The starting design is a 90-residue helical minibinder, modelled with its first two helices against the target, a heavy metal resistance protein from Burkholderiales. Nothing here was measured: all structures and binding effects are computational predictions.

Target sequence: MHPSILFTALLSGPILVTAPSAALAQHAAHHPSVAPERATPYAGMQGRDIKALSPQQVADLREGKGMSLALAAELNGFPGPSHVLELADALGLSAEQRARTQQLLEQMKAQARTLGAEVIAAEGRLDALFKEHRVSRDNLLAATLQVANAQGQLRAAHLEYHLSMSELLTARQIAVYNQLRGY

Starting binder sequence: MPKSLSDMSPSELDALLRRYRERMKARARRALRRLLRHGPDDPETQRMIRRLRRMLRDLDAEGANDNHHGPHHAAASHSSSDFADLFDDW

Backbone model:
């Protein structure tokens, strides 16, 4: 399991704050190195297959990554199956709870991959209307609503498994889960 | 841009795992104190107390093992729970 974002918090915090020397302040005030040329917004993105999705976003959608879609549940006391399974011993999951949690995790992964592909397809259809100069006001509305619906279904799928997980756990298991997650 | 786990040097990975273990120990101690002071006296609470104490012992043992292992072995010996805060996916 390698979701990645916590590396930034762990690796960057103490190193970045501590260097206000007169030499550093002088360099900061005089930015004399060749600064990167300021890109206009979106410059370089015109080569994407789907202009609104980065290659990383496409990969994350295909792999069923969480993409922060369940934070409304996770950070408001509704644990998700992945981290519950990782903490299963500390939470004292019964054998039945553990088996059910694994099942929820596998179902969530499979559904997220399926729905992620639908988000990619909906964005691809919207992009094609513009690329092929076929867009009209009517088909633009229909295509954007298809994107919004696909995005909504993907988010709802992630959130639904947090509901199912929370129904499986006791209140004490949820409380300890939140403590161990640092919430 | 932060480094991925695969791009870390052995010493960078060791420092990351050490910080992770210390945070997890602090959280586990906090959860344990709350159960001891305020938890009901029932079998579920007693099981959770025992499990948190075991978690603390296991995290202490992993820290001691890092003093006797290379960074490559340390990465191979750690469970996914050692990285839980590093992975927010799903």
């Amino acid at each position: 399991m390698h979701p990645s974002i916590l590396f930034t918090a762990l690796l960057s915090g103490p190193i970045l704050v501590t260097a206000p020397s007169a030499a550093l302040a002088q360099h900061a005030a005089h930015h004399p190195s060749v600064a990167p040329e300021r890109a206009t917004p979106y410059a370089g993105m015109q080569g994407r297959d789907i202009k609104a999705l980065s290659p990383q976003q496409v990969a994350d959608l295909r792999e069923g990554k969480g993409m922060s879609l369940a934070l409304a549940a996770e950070l408001n006391g509704f644990p998700g199956p992945s981290h519950v399974l990782e903490l299963a011993d500390a939470l004292g999951l019964s054998a039945e709870q553990r088996a059910r949690t694994q099942q929820l995790l596998e179902q969530m992964k499979a559904q997220a991959r399926t729905l992620g592909a639908e988000v990619i397809a909906a964005e691809g259809r919207l992009d094609a209307l513009f690329k092929e100069h076929r867009v009209s006001r009517d088909n633009l509305l229909a295509a954007t609503l298809q994107v919004a619906n696909a995005q909504g279904q993907l988010r709802a799928a992630h959130l639904e498994y947090h509901l199912s997980m929370s129904e499986l756990l006791t209140a004490r298991q949820i409380a300890v889960y939140n403590q161990l997650r640092g919430y | 841009m932060p480094k991925s786990l695969s791009d870390m040097s052995p010493s960078e990975l060791d420092a990351l795992l050490r910080r992770y273990r210390e945070r997890m120990k602090a959280r586990a101690r906090r959860a344990l104190r709350r159960l001891l002071r305020h938890g009901p006296d029932d079998p579920e609470t007693q099981r959770m107390i025992r499990r948190l104490r075991r978690m603390l012992r296991d995290l202490d043992a992993e820290g001691a093992n890092d003093n006797h292992h290379g960074p490559h072995h340390a990465a191979a010996s750690h469970s996914s729970s050692d990285f839980a805060d590093l992975f927010d996916d799903w």

Binder helix 1 lies against target residues Q179 to G182. Helix 2 meets target D89, A90 and the stretch from T170 to L180, while the loop between these helices touches target R172. The binder's C-terminal end reaches target E86, M108 and R181. This design is the current lead until another improves on it.

Is the D85A+F87L design predicted to bind the target less well than the current lead?

Result: No, about as well, and the lead stays. Alanine at binder position 85 gives up a salt bridge to target R181 and only grazes target E86. Neither side chain at 87 makes a lasting contact. The bridge appears dispensable.

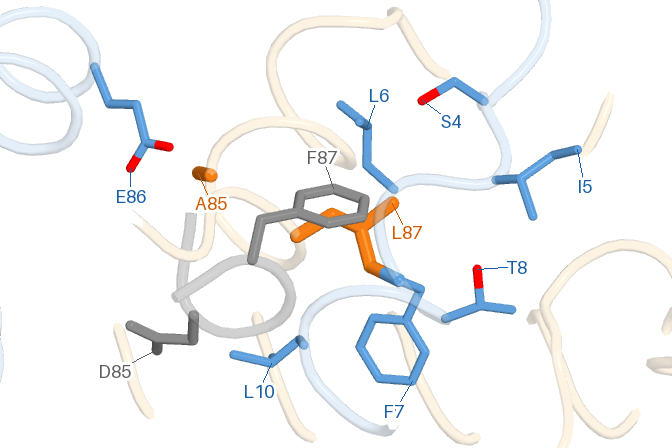
D85A+F87L near target L6, F7 and E86, with old side chains gray, new ones orange and target residues blue. Here and below, any dashes link polar atoms that lie close in one sampled model; some don't hold up in repeat predictions, and the text doesn't count them.

Will the target be bound less tightly after P40A?

Result: Yes, less tightly, by prediction. The binder's loop proline rests on target R172, and with alanine no reliable binding arrangement emerges. Proline restricts the backbone, so it may hold this loop in shape.

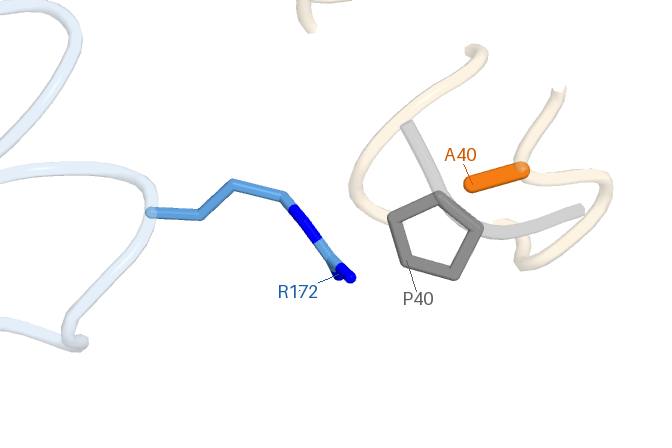
P40A beside target R172.

What is the verdict on R27N: tighter, looser or the same binding?

Result: Tighter in the prediction, making this the current lead. In binder helix 1, arginine lay across target L180, R181 and G182. The shorter asparagine still touches L180 and hydrogen-bonds to its backbone. That bond may help, as may removing a positive charge near target R181.

The binder also shifts. Its Y20 gains a hydrogen bond to target E86, and its D89 gains one to the backbone of target S68, while its E44 leaves target T170 and its M48 leaves target Q173.

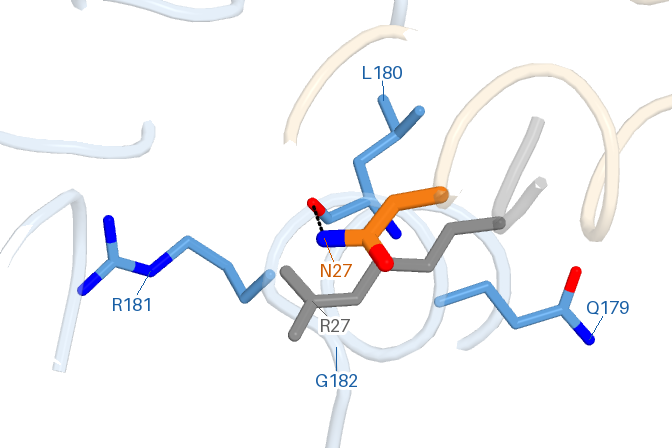
R27N with target Q179, L180, R181 and G182.

Does the M48N design bind less well than the current lead?

Result: Yes, predicted binding is far weaker. Methionine in binder helix 2 sits against target L91 and V176, and the asparagine design cannot be placed with confidence. A short polar amide is probably a poor partner for these hydrophobic side chains.

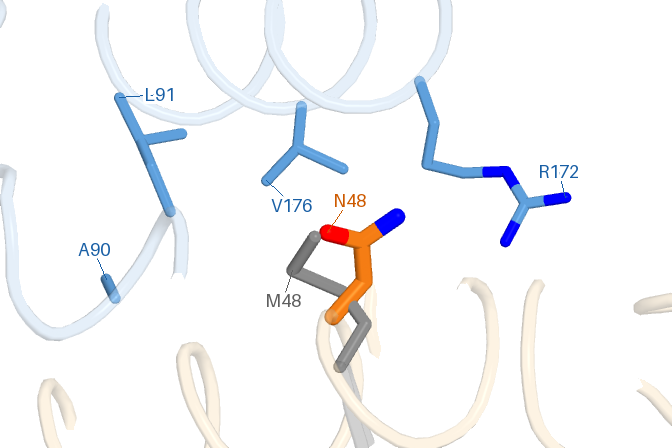
M48N overlaid on the earlier pose, near target L91, R172 and V176.

Will R23N loosen the hold on the target?

Result: Yes, the computed binding is weaker. Neither arginine nor asparagine at this binder helix 1 position touches the target consistently. The binder moves, but the contacts do not explain the loss.

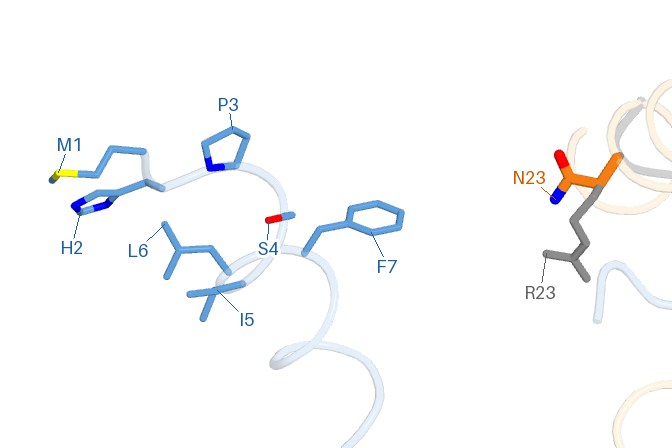
R23N near target residues M1 to F7.

Is binding tighter, looser or the same with Y20F+D89E?

Result: Much looser, as modelled. Phenylalanine lacks the hydroxyl that lets binder Y20 hydrogen-bond to target E86. Glutamate lengthens binder D89, which bonded to the backbone of target M67 and S68. The design finds no dependable position, and either change could be responsible.

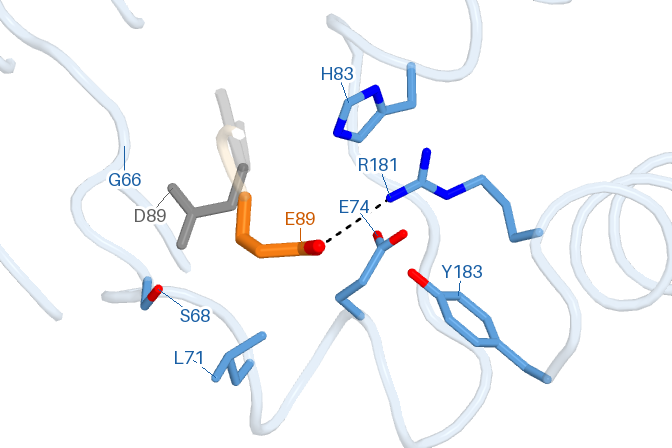
The binder's D89E change near target G66, S68 and H83.

Does the M48L+D82T design bind less well than the current lead?

Result: No, it is predicted to bind better, and both changes carry forward. Binder L48 keeps methionine's contacts with target L91 and V176 and adds R172. As the pose adjusts, binder E44 regains its hydrogen bond to target T170, and binder Y20 loses its bond to target E86. Binder position 82 makes no stable contact before or after. Leucine's hydrophobic fit is thus the likelier explanation, although it is not tested alone.

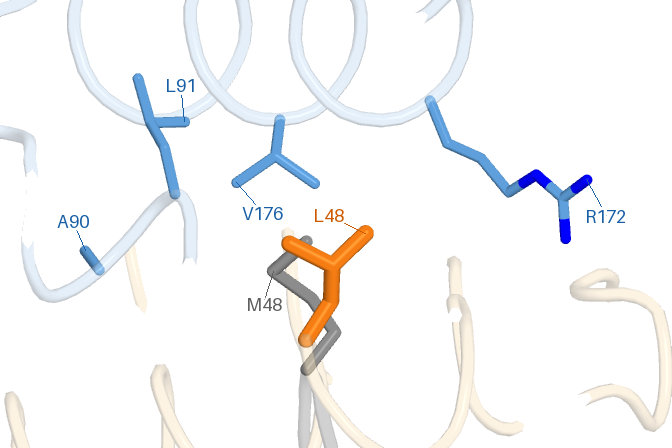
M48L among target A90, L91, R172 and V176.

Will the target be bound less tightly after M24L+R51N?

Result: No, more tightly in the model, and this becomes the current lead. Binder L24 rests on target L180, as methionine did. Binder N51 keeps arginine's hydrogen bond to the backbone of target D89 and its packing against D89 and A90, but no longer reaches G92. Elsewhere, binder Y20 recovers its bond to target E86, and binder M55 meets target A90. More compact side chains may let the helices settle better, but neither change can be credited separately.

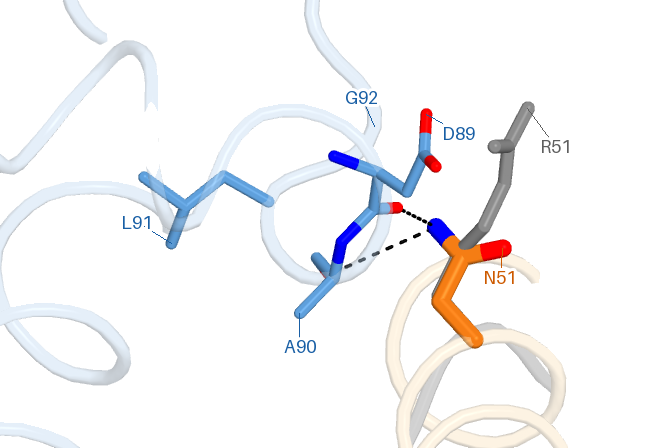
R51N beside target D89, A90, L91 and G92.

What is the verdict on N51Y: tighter, looser or unchanged?

Result: Far looser, by computation. Binder N51 bonded to the backbone of target D89, and with tyrosine there is no convincing complex. Since the long, flexible arginine was accommodated here, the trouble may be the rigid, broad ring.

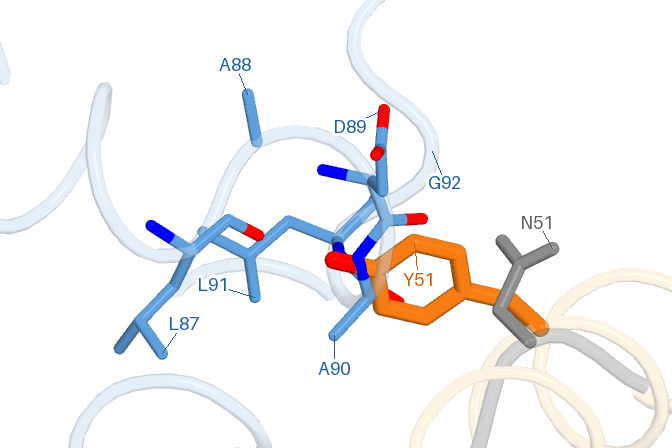
N51Y overlaid on the earlier pose, near target D89, A90 and G92.

Does the A31D design bind less well than the current lead?

Result: Yes, it is expected to bind much less well. The small alanine in binder helix 1 lies against target Q179, and aspartate leaves the binder's placement uncertain. A carboxylate here may crowd the surface or shed water without finding a compensating partner.

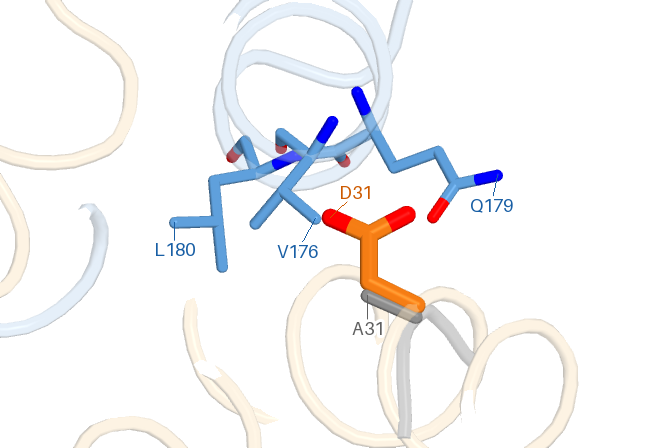
A31D overlaid on the earlier pose, with target V176, Q179 and L180.

Will the target be held less tightly after E44W?

Result: Yes, much less tightly in the prediction. Binder E44 hydrogen-bonds to target T170 and forms a salt bridge with R172. Tryptophan leans on target R172 and Q173 but makes neither polar interaction. The binder shifts, and its L48 loses touch with target L91 and R172. Bulk seems a poor substitute for matched charge and hydrogen bonding here.

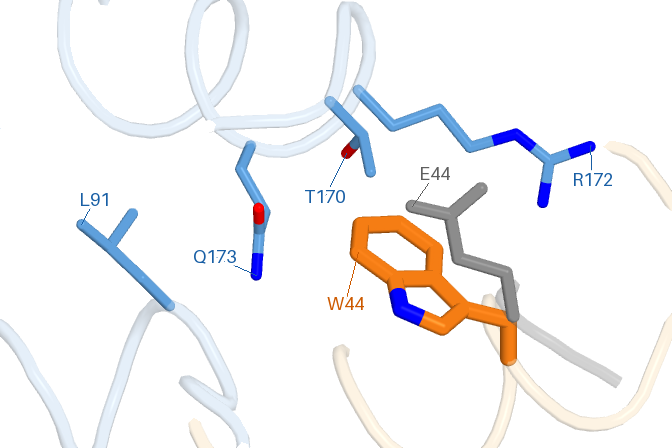
E44W with target L91, T170, R172 and Q173.

Does R34Y+E44R make binding tighter, looser or no different?

Result: Far looser, as computed. Binder R34 only brushed target Q179, whereas binder E44 paired with target T170 and R172. The new design has no trustworthy pose. Repulsion between the introduced arginine and target R172 is plausible, though the tyrosine may contribute.

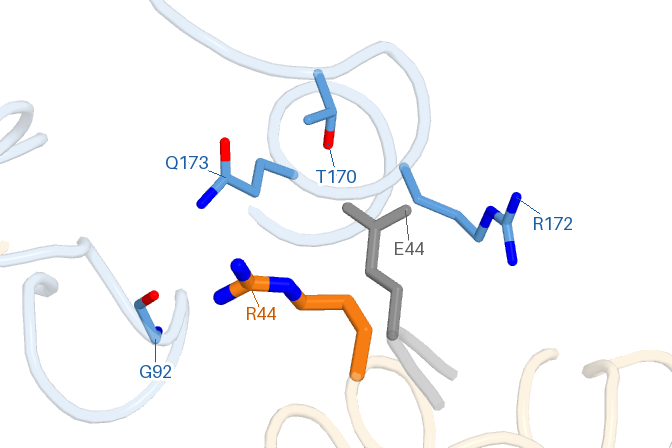
E44R overlaid on the earlier pose, near target T170, R172 and Q173.

Does the L24V+L35F design bind less well than the current lead?

Result: Yes, modelled binding falls sharply. The shorter valine at binder position 24 loses leucine's contact with target L180. At binder position 35, leucine scarcely reached target V176, while phenylalanine presses on both V176 and R172. The lost packing, the added bulk or both may be at fault.

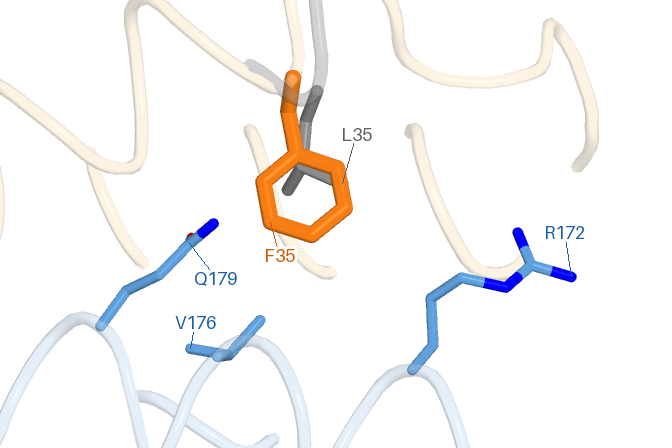
L35F beside target R172, V176 and Q179.

Will the target be bound less tightly after D42Q+D88H?

Result: Yes, far less tightly, by prediction. Neutral glutamine cannot reproduce binder D42's salt bridge with target R172. Histidine replaces binder D88, which made a backbone hydrogen bond to target H83. No clear docking arrangement results, and the effects of removing these two loop acids cannot be separated.

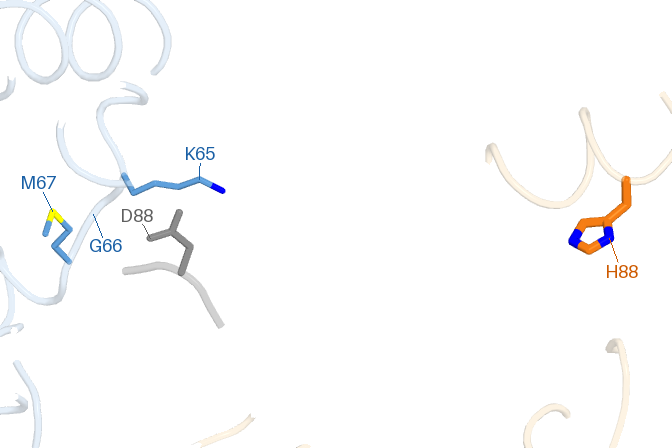
D88H overlaid on the earlier pose, near target K65, G66 and M67.

What is the verdict on P2W+A28L: tighter, looser or the same?

Result: Much looser in the model. Binder position 2 has no persistent target contact with either side chain. Binder A28 hardly touched target L180, and leucine now packs against it. Binder L52 gains contacts with target A90 and V176, but binder L24 loses target L180. The new leucine may displace a useful neighbour, although an effect of the tryptophan cannot be excluded.

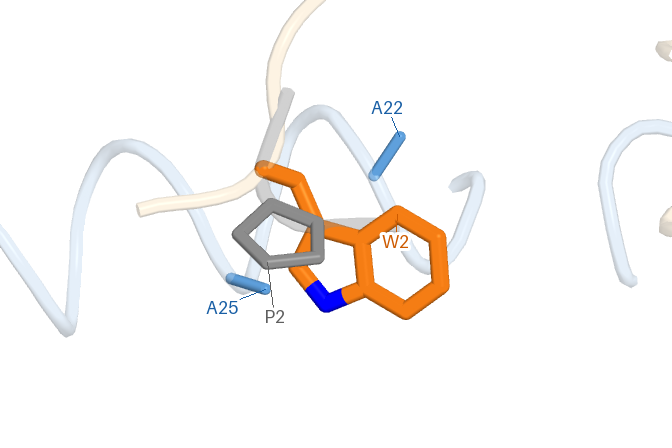
P2W near target A22 and A25.

Does the D85R+L86I design bind less well than the current lead?

Result: No, predicted binding is about the same, and neither change is kept. Binder position 85 goes from skimming target H83 to resting on target E86. Binder position 86 goes from packing against that glutamate to lightly touching it and H83.

The binder's tail also trades contacts. Its D88 swaps the bond to target H83 for a salt bridge with K65, its D89 moves its packing from target S68 to G66, and its W90 leaves target G66. These gains and losses may cancel.

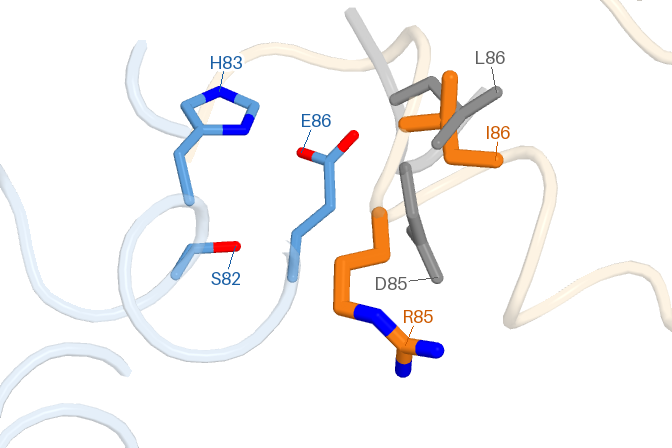
D85R+L86I with target S82, H83 and E86.

The best design overall is M24L+R27N+M48L+R51N+D82T. It is predicted to bind far better than the starting design, with a confidently modelled interface.

Final binder sequence: MPKSLSDMSPSELDALLRRYRERLKANARRALRRLLRHGPDDPETQRLIRNLRRMLRDLDAEGANDNHHGPHHAAASHSSSTFADLFDDW

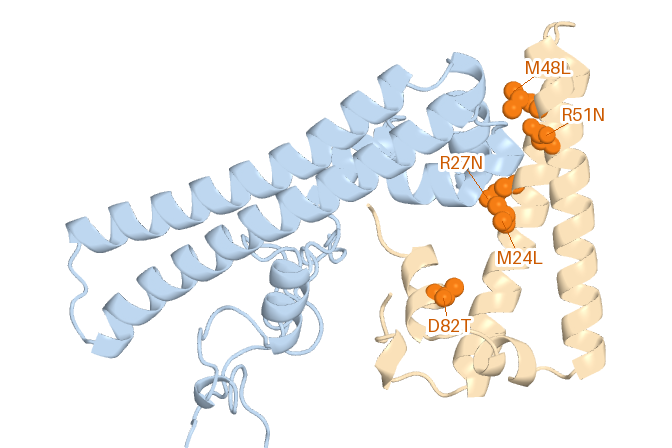
The whole final complex, with the target pale blue, the binder pale orange and side chains that differ from the start as orange spheres.

Against this target, the predictions favor medium-sized hydrophobic side chains flanked by well-placed polar ones. Binder L48 covers target L91 and V176, binder L24 and L52 meet target L180, and binder M55 meets target A90. Asparagines at binder positions 27 and 51 hydrogen-bond to the target backbone at L180 and D89, respectively. Of the retained changes, only R27N is tested alone.

Around target R172, the predictions favor an acidic E44 on the binder, proline at 40 and probably an acid at 42. Binder position 31 is best kept small and uncharged against target Q179. Binder Y20 and the tail residues D88, D89 and W90 extend the interface, though their individual importance is unresolved, while position 85 appears tolerant.

The changes to avoid, by prediction, are a short polar side chain at binder position 48, an aromatic ring at 44 or 51, an acid at 31 and, for unclear reasons, asparagine at 23. Paired changes also caution against a positive charge at 44 and against added bulk at 28 or 35 when the contact between binder position 24 and target L180 is lost along with it.